Antibody side chains against a helix of LOB domain-containing protein 23

This site on Arabidopsis thaliana LOB domain-containing protein 23 posed a problem of mixed chemistry. An acidic, partly hydrophobic loop led into a helix where greasy side chains sat among a histidine, amides and lysines, so a binder had to cover nonpolar surface without stranding polar groups. All structures and binding effects here were computed, and only experiments could confirm them.

Target: MNPKRCAACKYLRRRCPKDCVFSPYFPPNDPQKFACVHRIYGAGNVSKMLQQLPDQTRAEAVESLCFEAKCRVDDPVYGCVGIIHLLKTQIQKTQNELAKTQAEIAVAQTKLSQTHISDFM

Starting antibody Fv: VH: EVQLVQSGAEVKKPGESLKISCKGSGYTGTGYIDGWVRQMPGKGLEWMGDITPILSTTTYSEKFKVQVTISADKSISTAYLQWSSLKASDTAMYYCARTRFDPDSPGIFWYAYWGQGTLVTVSS VL: DIVMTQTPLSLSVTPGQPASISCRSSQSLVLSNGNNALHWYLQKPGQSPQLLIYKASNRASGVPDRFSGSGSGTDFTLKISRVEAEDVGVYYCSQNLNLKITFGQGTKVEIK

This is the structural model for those sequences.
């Protein structure tokens, strides 16, 4: 039986050690996950970063690094900052539209109340 | 150099469907919005709507929101404008336009890049 | 929707003379950071629109310095200090303060 290497060790063309820092987070069924992180940070730097973190935080750190790396591959100039700016702009534009809609509803409600008062008079 | 290249002119009959495209090339990253602008013969510019591909969000002008569908394929930097049933009144020039990211301008976008336009003619 | 009103709708200018186009919005276009969500586009005859001025007063790349934008809030002006033959076309102001973008009616600039 051939033991399955994690995606990182398969990419690096090495044996997966027993205490492989990558193995829990880079399963062999998602090779692109490691490829992006390796291209942007390098496997050595990622290993150092993970080893400096408590074990229970490493899964979240890997997901964050993968997201950041994918953003950088897709947008070499801005990475994830481009997405952050788009989200901030979308939030502001949506808030402005909500405020406008609320004002229009208030005006309409006032006109309805004035119509009912006029009917009494 | 950033370029937006639109699909070619279309001659259609009322009731037919149509999907036109706008493909970006050059470096634009992923932090952009693609808009569609109609210009009827001899008339001004009308904003139809836009799409933010990385967020999968669309916004429509009230005039157009039931008449067209805006979509994108971010993997090929392409936006689409689609009709399920064309009318003669859809005869117009259709432009795509794309924003440029500016980190010093939160909350504001402008159409920095424009396609060459797609002339759609709908006649019986 | 925010209504954008341009004046004049048509302008005939002797070459070398200045031109001024006004754009007024139905709502203030100033964001909390002081920027104005107001842009100017030029559509030359037979061409696509092109960006001329963004954020009320910033010239787009490659736009000559004879073009200038000014104004804030609801009132904006595009000025051409010396109109040249290549400046003919239709000028549009546009806002993008909210989710929905609107254009002015356009101002046709002709030489004569």

H: and L: mark the heavy and light chains, target residues have no prefix, and numbering is sequential along each chain. Each mutant was built on and compared with the template, the best design so far.

1. H:Ser105→Asp/H:Phe109→Ser/L:Leu99→Phe changed a serine grazing His85, a phenylalanine against Lys93 and a leucine against Lys93 and Glu97. Predicted binding was essentially unchanged, so the template stayed. The pose shifted: L:Phe99 met Thr89 and Lys93, while neither new heavy-chain residue held a contact. Gains and losses may have cancelled.

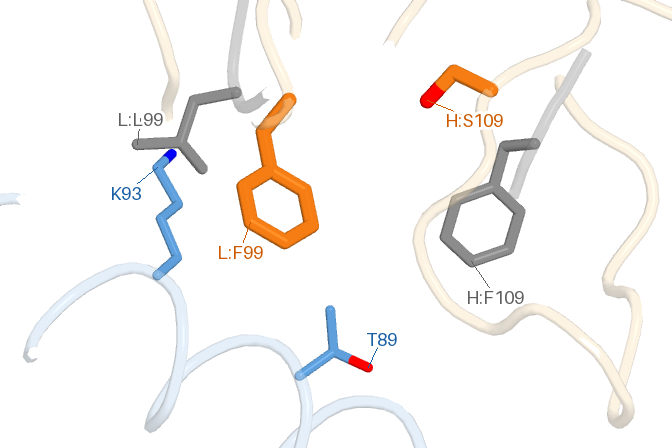
L:Leu99→Phe/H:Phe109→Ser near Thr89 and Lys93, with the old binder overlaid on the new pose (old side chains gray, new orange, target blue). These views use one predicted model apiece and draw its polar contacts as dashes; the text follows the consensus of the predictions, so the two can differ.

2. H:Tyr27→Arg/H:Leu55→Trp/H:Phe101→Gln replaced a hydrogen-bond partner of Asp75, a leucine on Leu86 and Leu87, and a ring covering Tyr78, Val81, Gly82 and His85. Predicted binding was reduced. No reliable pose emerged, though polar glutamine plausibly suited that largely nonpolar patch poorly.

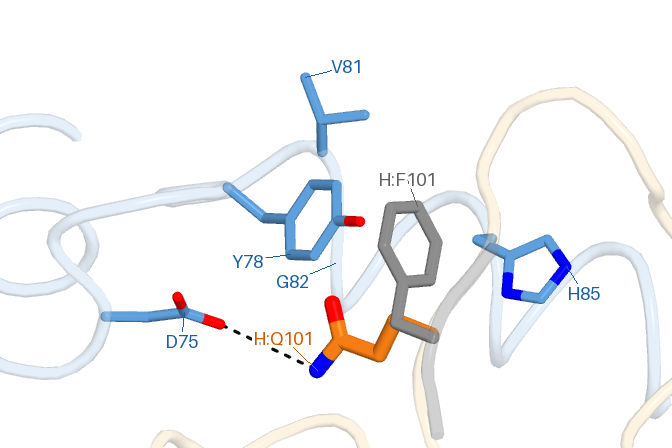
H:Phe101→Gln beside Tyr78, Val81, Gly82 and His85.

3. H:Thr99→Leu/H:Phe101→Leu/L:Leu99→Phe altered a threonine without steady contacts, the same ring, and the leucine on Lys93 and Glu97. The swaps greatly reduced predicted binding. The complex was too uncertain to assign a cause.

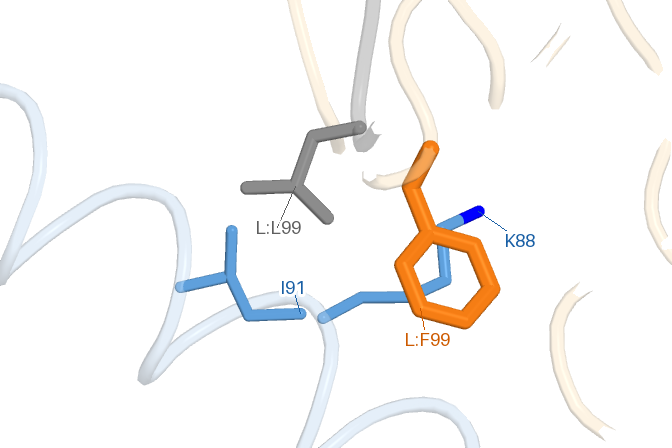
L:Leu99→Phe near Lys88 and Ile91, with the old binder overlaid on the new pose.

4. In H:Gly29→Tyr/H:Tyr32→Leu/L:Leu99→Glu, the heavy-chain residues had brushed Asp75 and Leu86 respectively, and the leucine had lain against Lys93 and Glu97. Predicted binding fell. Without a dependable pose, repulsion from Glu97 was only a possibility.

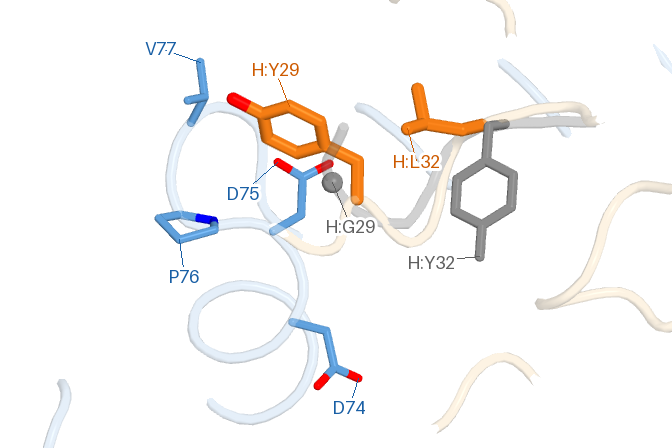
H:Gly29→Tyr/H:Tyr32→Leu near Asp74, Asp75, Pro76 and Val77.

5. H:Tyr27→Ile/H:Phe101→Ile/H:Gly107→Ser changed the Asp75 partner, the ring on Tyr78, and a glycine whose backbone bonded to Thr89. The result was reduced predicted binding, with no trustworthy pose. Losing the tyrosine's hydrogen bond may have contributed.

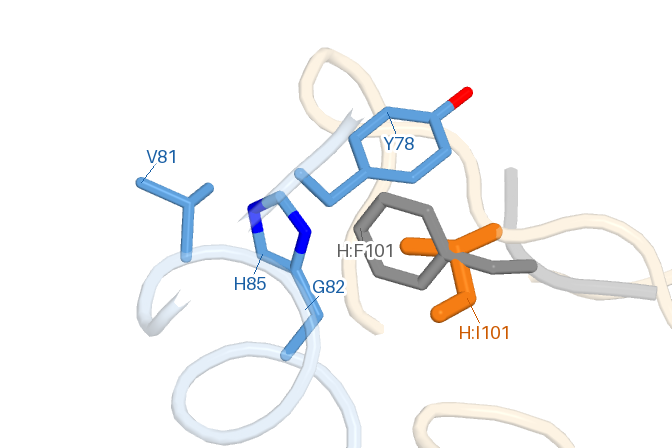
H:Phe101→Ile beside Tyr78, Val81, Gly82 and His85.

6. H:Phe101→Leu/H:Pro103→Val/H:Phe109→Lys replaced two residues resting on Tyr78 and one on Lys93. Predicted binding dropped sharply. A lysine near Lys93 could have been repelled, but the placement was too uncertain to tell.

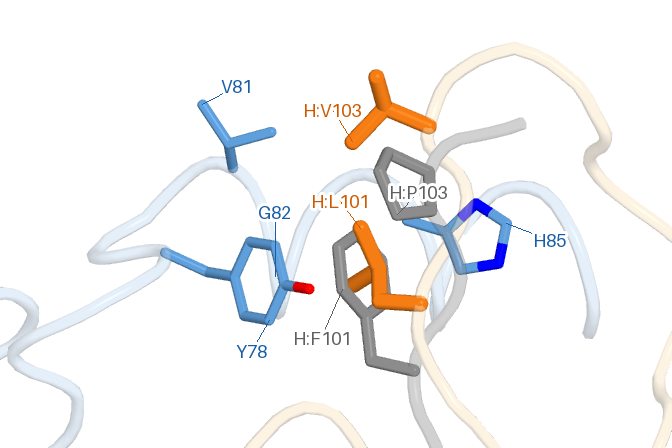
H:Phe101→Leu/H:Pro103→Val beside Tyr78, Val81, Gly82 and His85.

7. H:Gly31→Ala/H:Phe101→Leu/H:Ile108→Leu changed a glycine skimming Asp75, Gly82 and Leu86, the ring on Tyr78, and an isoleucine grazing Thr89. Predicted binding improved, and this became the template. In a shifted pose, H:Ala31 sat against Gly82 and H:Leu101 against Tyr78, His85 and Leu86. The three new residues made backbone hydrogen bonds to Asp75, Tyr78 and His85 respectively. H:Leu101 had also appeared in mutants 3 and 6, so its value probably depended on the accompanying swaps.

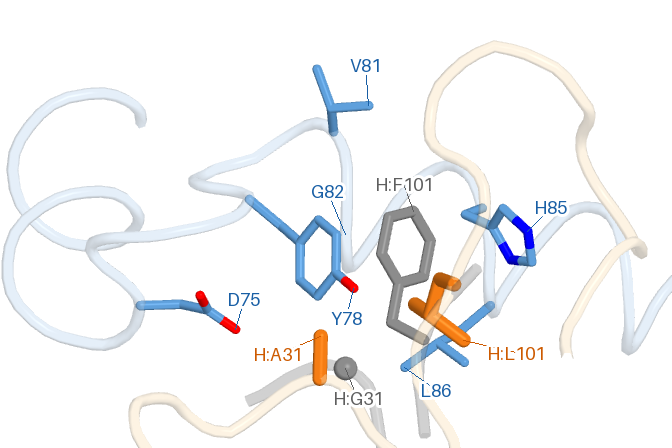
H:Phe101→Leu/H:Gly31→Ala near Asp75, Tyr78, Gly82, His85 and Leu86.

8. H:Arg100→His/H:Pro106→Phe/L:Leu99→Phe altered an arginine brushing Val77 and Tyr78, a proline on Lys88, and a leucine now on Thr89, Gln92 and Lys93. Predicted binding stayed about level, and the template was kept. H:Phe106 added Ile84 and His85, perhaps offset by H:Pro103 leaving Tyr78. L:Phe99 merely kept the leucine's partners.

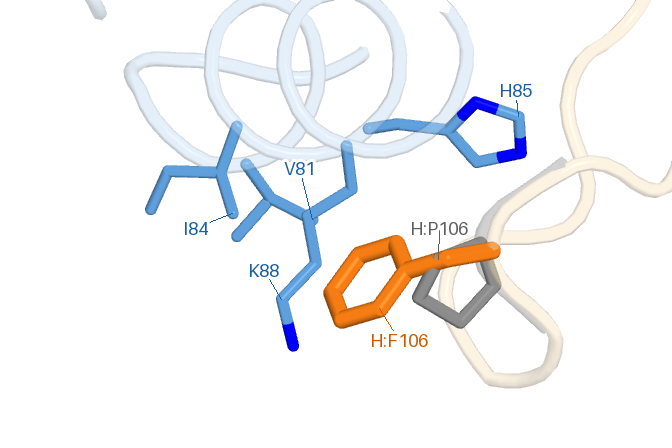
H:Pro106→Phe beside Val81, Ile84, His85 and Lys88.

9. H:Leu101→Phe/H:Asp102→Glu/L:Leu99→Phe replaced the leucine on Tyr78, His85 and Leu86, an aspartate with a backbone bond to His85, and the leucine on Thr89, Gln92 and Lys93. This reduced predicted binding. The restored ring covered Val81 and Gly82, but backbone bonds to Asp75, Tyr78 and His85 disappeared, which likely outweighed the packing.

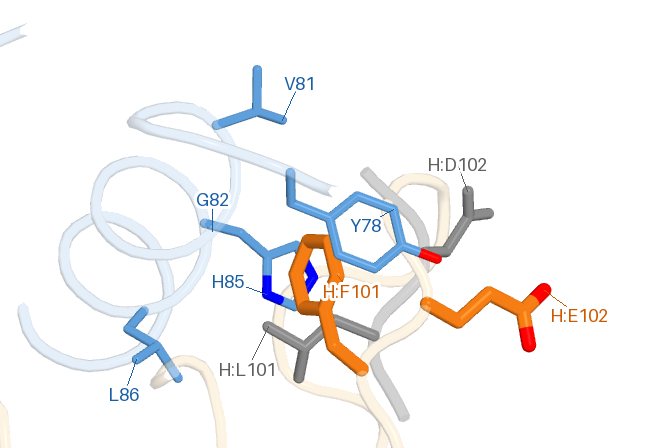
H:Leu101→Phe/H:Asp102→Glu near Tyr78, Val81, Gly82 and His85.

10. H:Ile54→Leu/H:Thr99→Glu/H:Pro106→Leu changed an isoleucine just reaching Ile83 and Leu86, the unengaged threonine, and the proline on Lys88. Improved predicted binding made this the template. H:Leu54 settled on Leu86, H:Glu99 hydrogen-bonded to His85, and H:Leu106 spanned Val81, His85 and Lys88. H:Tyr27 also regained its bond to Asp75. Giving His85 both a polar partner and nonpolar cover may have helped, though no swap was tested alone.

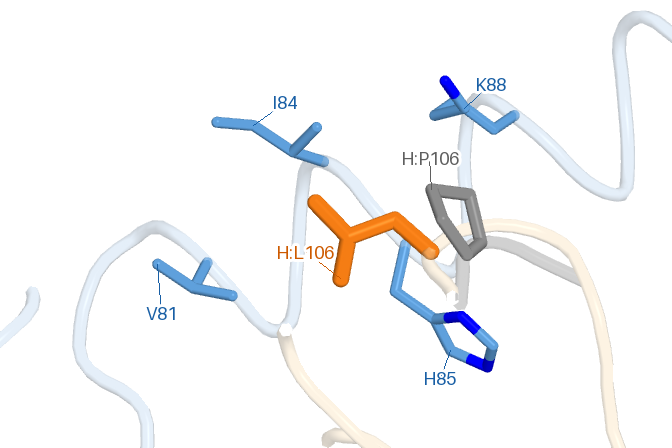
H:Pro106→Leu beside Val81, Ile84, His85 and Lys88.

11. H:Tyr32→Asp/H:Thr57→Glu/L:Asn98→Ser replaced a tyrosine grazing Leu86, a threonine hydrogen-bonded to Gln90, and an asparagine with a backbone bond to Asn96. Predicted binding was greatly reduced. No convincing pose remained, so any cost of burying the new carboxylates was conjecture.

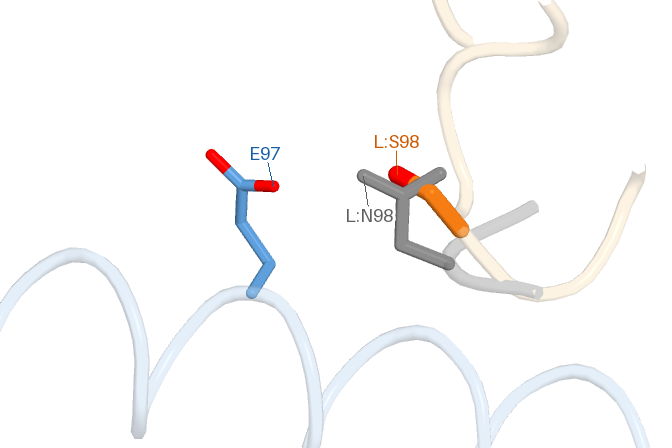
L:Asn98→Ser near Glu97, with the old binder overlaid on the new pose.

12. H:Leu55→Phe/H:Pro103→Val/H:Leu108→Tyr changed the leucine on Leu86 and Leu87 and two residues lightly touching Val81 and His85 respectively. Predicted binding improved, and all three swaps entered the template. H:Phe55 kept the same partners and the other two stayed peripheral, so the contacts did not explain the gain.

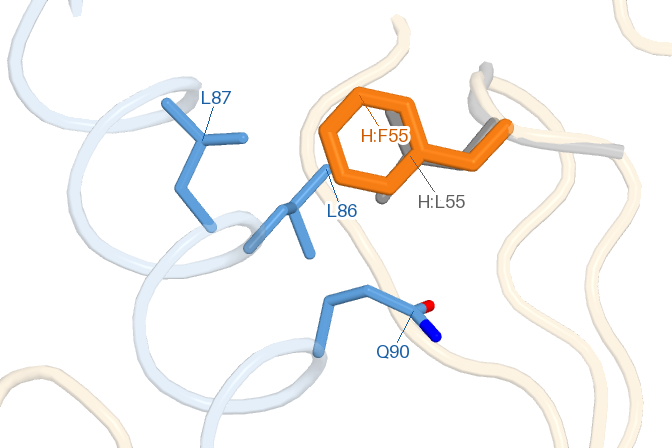
H:Leu55→Phe beside Leu86, Leu87 and Gln90.

13. H:Thr57→Ser/H:Glu99→Tyr/L:Leu99→Tyr altered the hydrogen-bond partners of Gln90 and His85, plus the leucine on Thr89, Gln92 and Lys93. Predicted binding declined. H:Ser57 kept the Gln90 bond and L:Tyr99 added one to Gln92, but H:Tyr99 made no lasting contact. Losing the glutamate's hold on His85 was a likely cost.

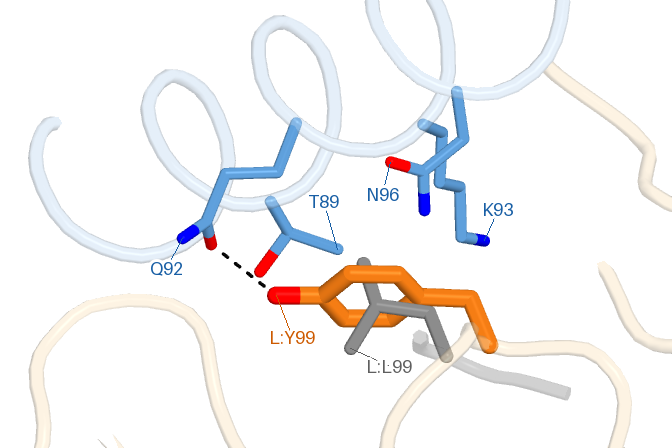
L:Leu99→Tyr beside Thr89, Gln92, Lys93 and Asn96.

14. H:Tyr27→Asn/H:Ile33→Leu/H:Phe109→Thr replaced the tyrosine on Asp75, Val77 and Tyr78, an isoleucine on Leu86 and Thr89, and a ring skimming His85 and Thr89. Reduced predicted binding followed. H:Asn27 touched Pro76 and Val77 without bonding to Asp75, and H:Leu33 made only glancing contacts. Either loss could have been responsible.

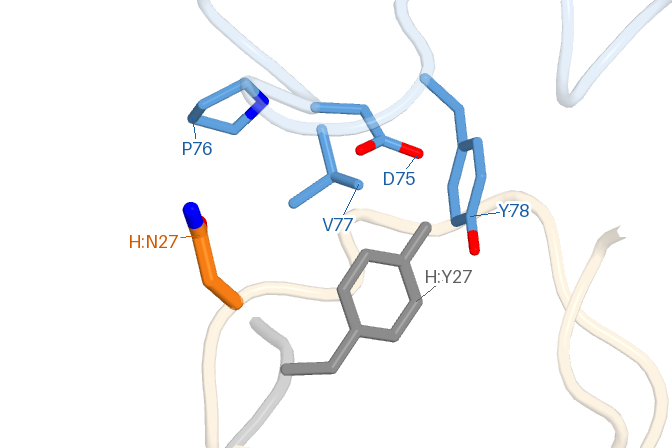
H:Tyr27→Asn beside Asp75, Pro76, Val77 and Tyr78.

15. H:Ala31→Met/H:Leu106→Thr/H:Gly107→Phe changed the alanine on Gly82, the leucine across Val81, His85 and Lys88, and a glycine with a backbone bond to His85. Predicted binding fell steeply. H:Met31 and H:Phe107 both packed broadly and H:Thr106 bonded to Lys88, but H:Thr57 lost Gln90 and H:Glu62 approached the like-charged Glu97. The added bulk may have pushed the rest of the interface out of position.

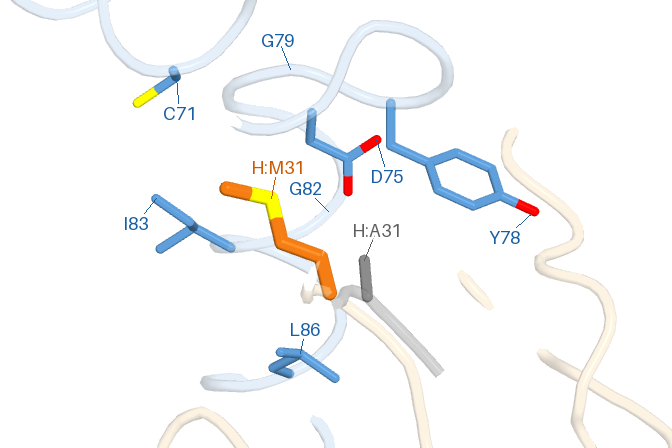
H:Ala31→Met near Asp75, Gly79, Gly82, Ile83 and Leu86.

16. H:Ala31→Tyr/H:Asp50→Gln/H:Gly107→Leu replaced the alanine on Gly82, an aspartate salt-bridged to Lys93, and the glycine bonded to His85. The reduction in predicted binding was large. H:Tyr31 reached widely and bonded to Asp74, and H:Leu107 met Lys88 and Thr89, but H:Gln50 held nothing. The extra contacts apparently could not repay the lost salt bridge and H:Tyr27's diminished packing.

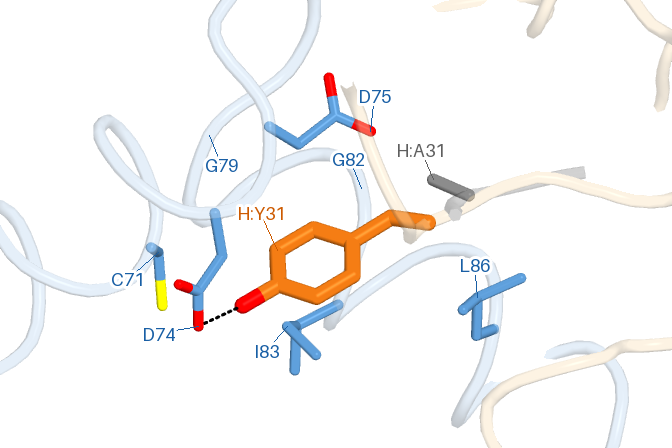
H:Ala31→Tyr near Cys71, Asp74, Asp75, Gly82 and Leu86.

17. H:Leu101→Phe/H:Leu106→Pro/H:Tyr108→Ile changed the two leucines flanking His85 and a tyrosine brushing His85 and Thr89. Predicted binding was much reduced. H:Phe101 covered Val81 and Gly82 as well as Tyr78 and His85, but H:Pro106 packed only against Lys88, H:Ile108 disengaged, and H:Tyr27 lost the target loop. Those losses probably dominated.

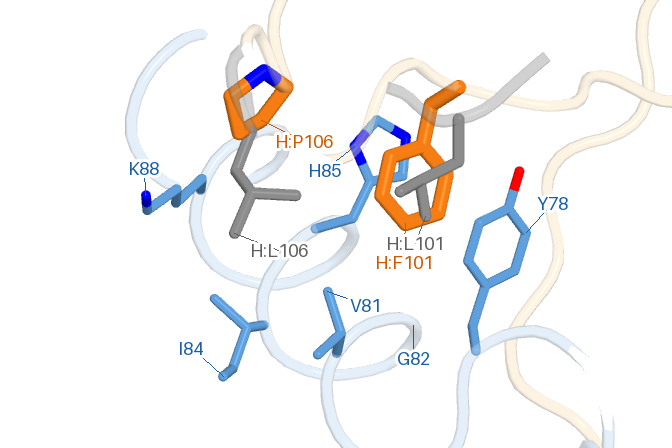
H:Leu101→Phe/H:Leu106→Pro near Tyr78, Val81, His85 and Lys88.

18. H:Tyr32→Arg/H:Asp50→Trp/H:Phe55→Gln replaced the tyrosine grazing Leu86, the salt-bridge partner of Lys93, and the ring on Leu86 and Leu87. Together they greatly reduced predicted binding. No reliable pose was found, but removing both a charge pair and hydrophobic cover was a plausible cause.

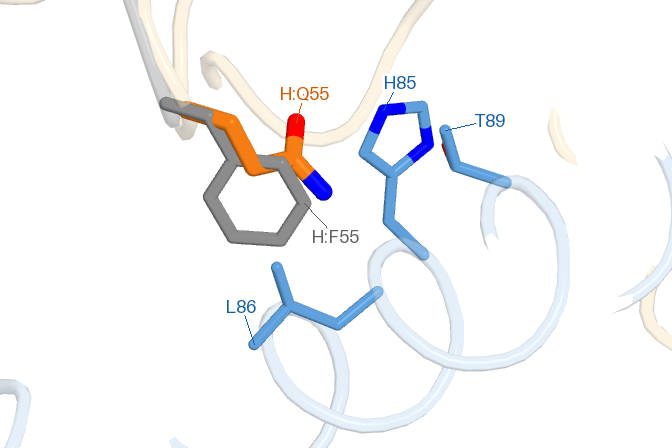
H:Phe55→Gln near His85, Leu86 and Thr89, with the old binder overlaid on the new pose.

The best design was mutant 12, which also carried the swaps of mutants 7 and 10. Its predicted binding was greatly improved over the start, with moderate confidence in the modelled interface.

Final design: VH: EVQLVQSGAEVKKPGESLKISCKGSGYTGTAYIDGWVRQMPGKGLEWMGDITPLFSTTTYSEKFKVQVTISADKSISTAYLQWSSLKASDTAMYYCARERLDVDSLGYFWYAYWGQGTLVTVSS VL: DIVMTQTPLSLSVTPGQPASISCRSSQSLVLSNGNNALHWYLQKPGQSPQLLIYKASNRASGVPDRFSGSGSGTDFTLKISRVEAEDVGVYYCSQNLNLKITFGQGTKVEIK

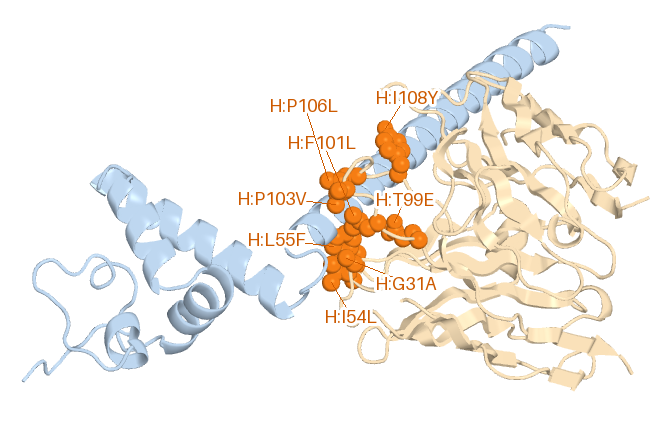
The whole final complex, with the target pale blue, the binder pale orange, and side chains differing from the start as orange spheres.

Because swaps always came in groups, the preferences at single positions remained inferences. The predictions favored tyrosine at H:27 to bond with Asp75 and cover the loop, a small alanine at H:31 against Gly82, and hydrophobic H:Ile33, H:Leu54 and H:Phe55 around Leu86. At His85 they favored a hydrogen-bonding H:Glu99, with aliphatic H:Leu101 and H:Leu106 alongside and glycine at H:107. The polar end of the helix was met by H:Thr57 on Gln90, H:Asp50, H:Thr59 and L:Leu99 on Lys93, and H:Glu62 on Lys100.

The predictions argued against bulk at H:31 or H:107, against losing the acids at H:50 and H:99, and, less certainly, against replacing H:Tyr32 or putting glutamine on the hydrophobic patches. Larger side chains that gained local contacts generally fared poorly when hydrogen bonds or charge pairs were lost elsewhere.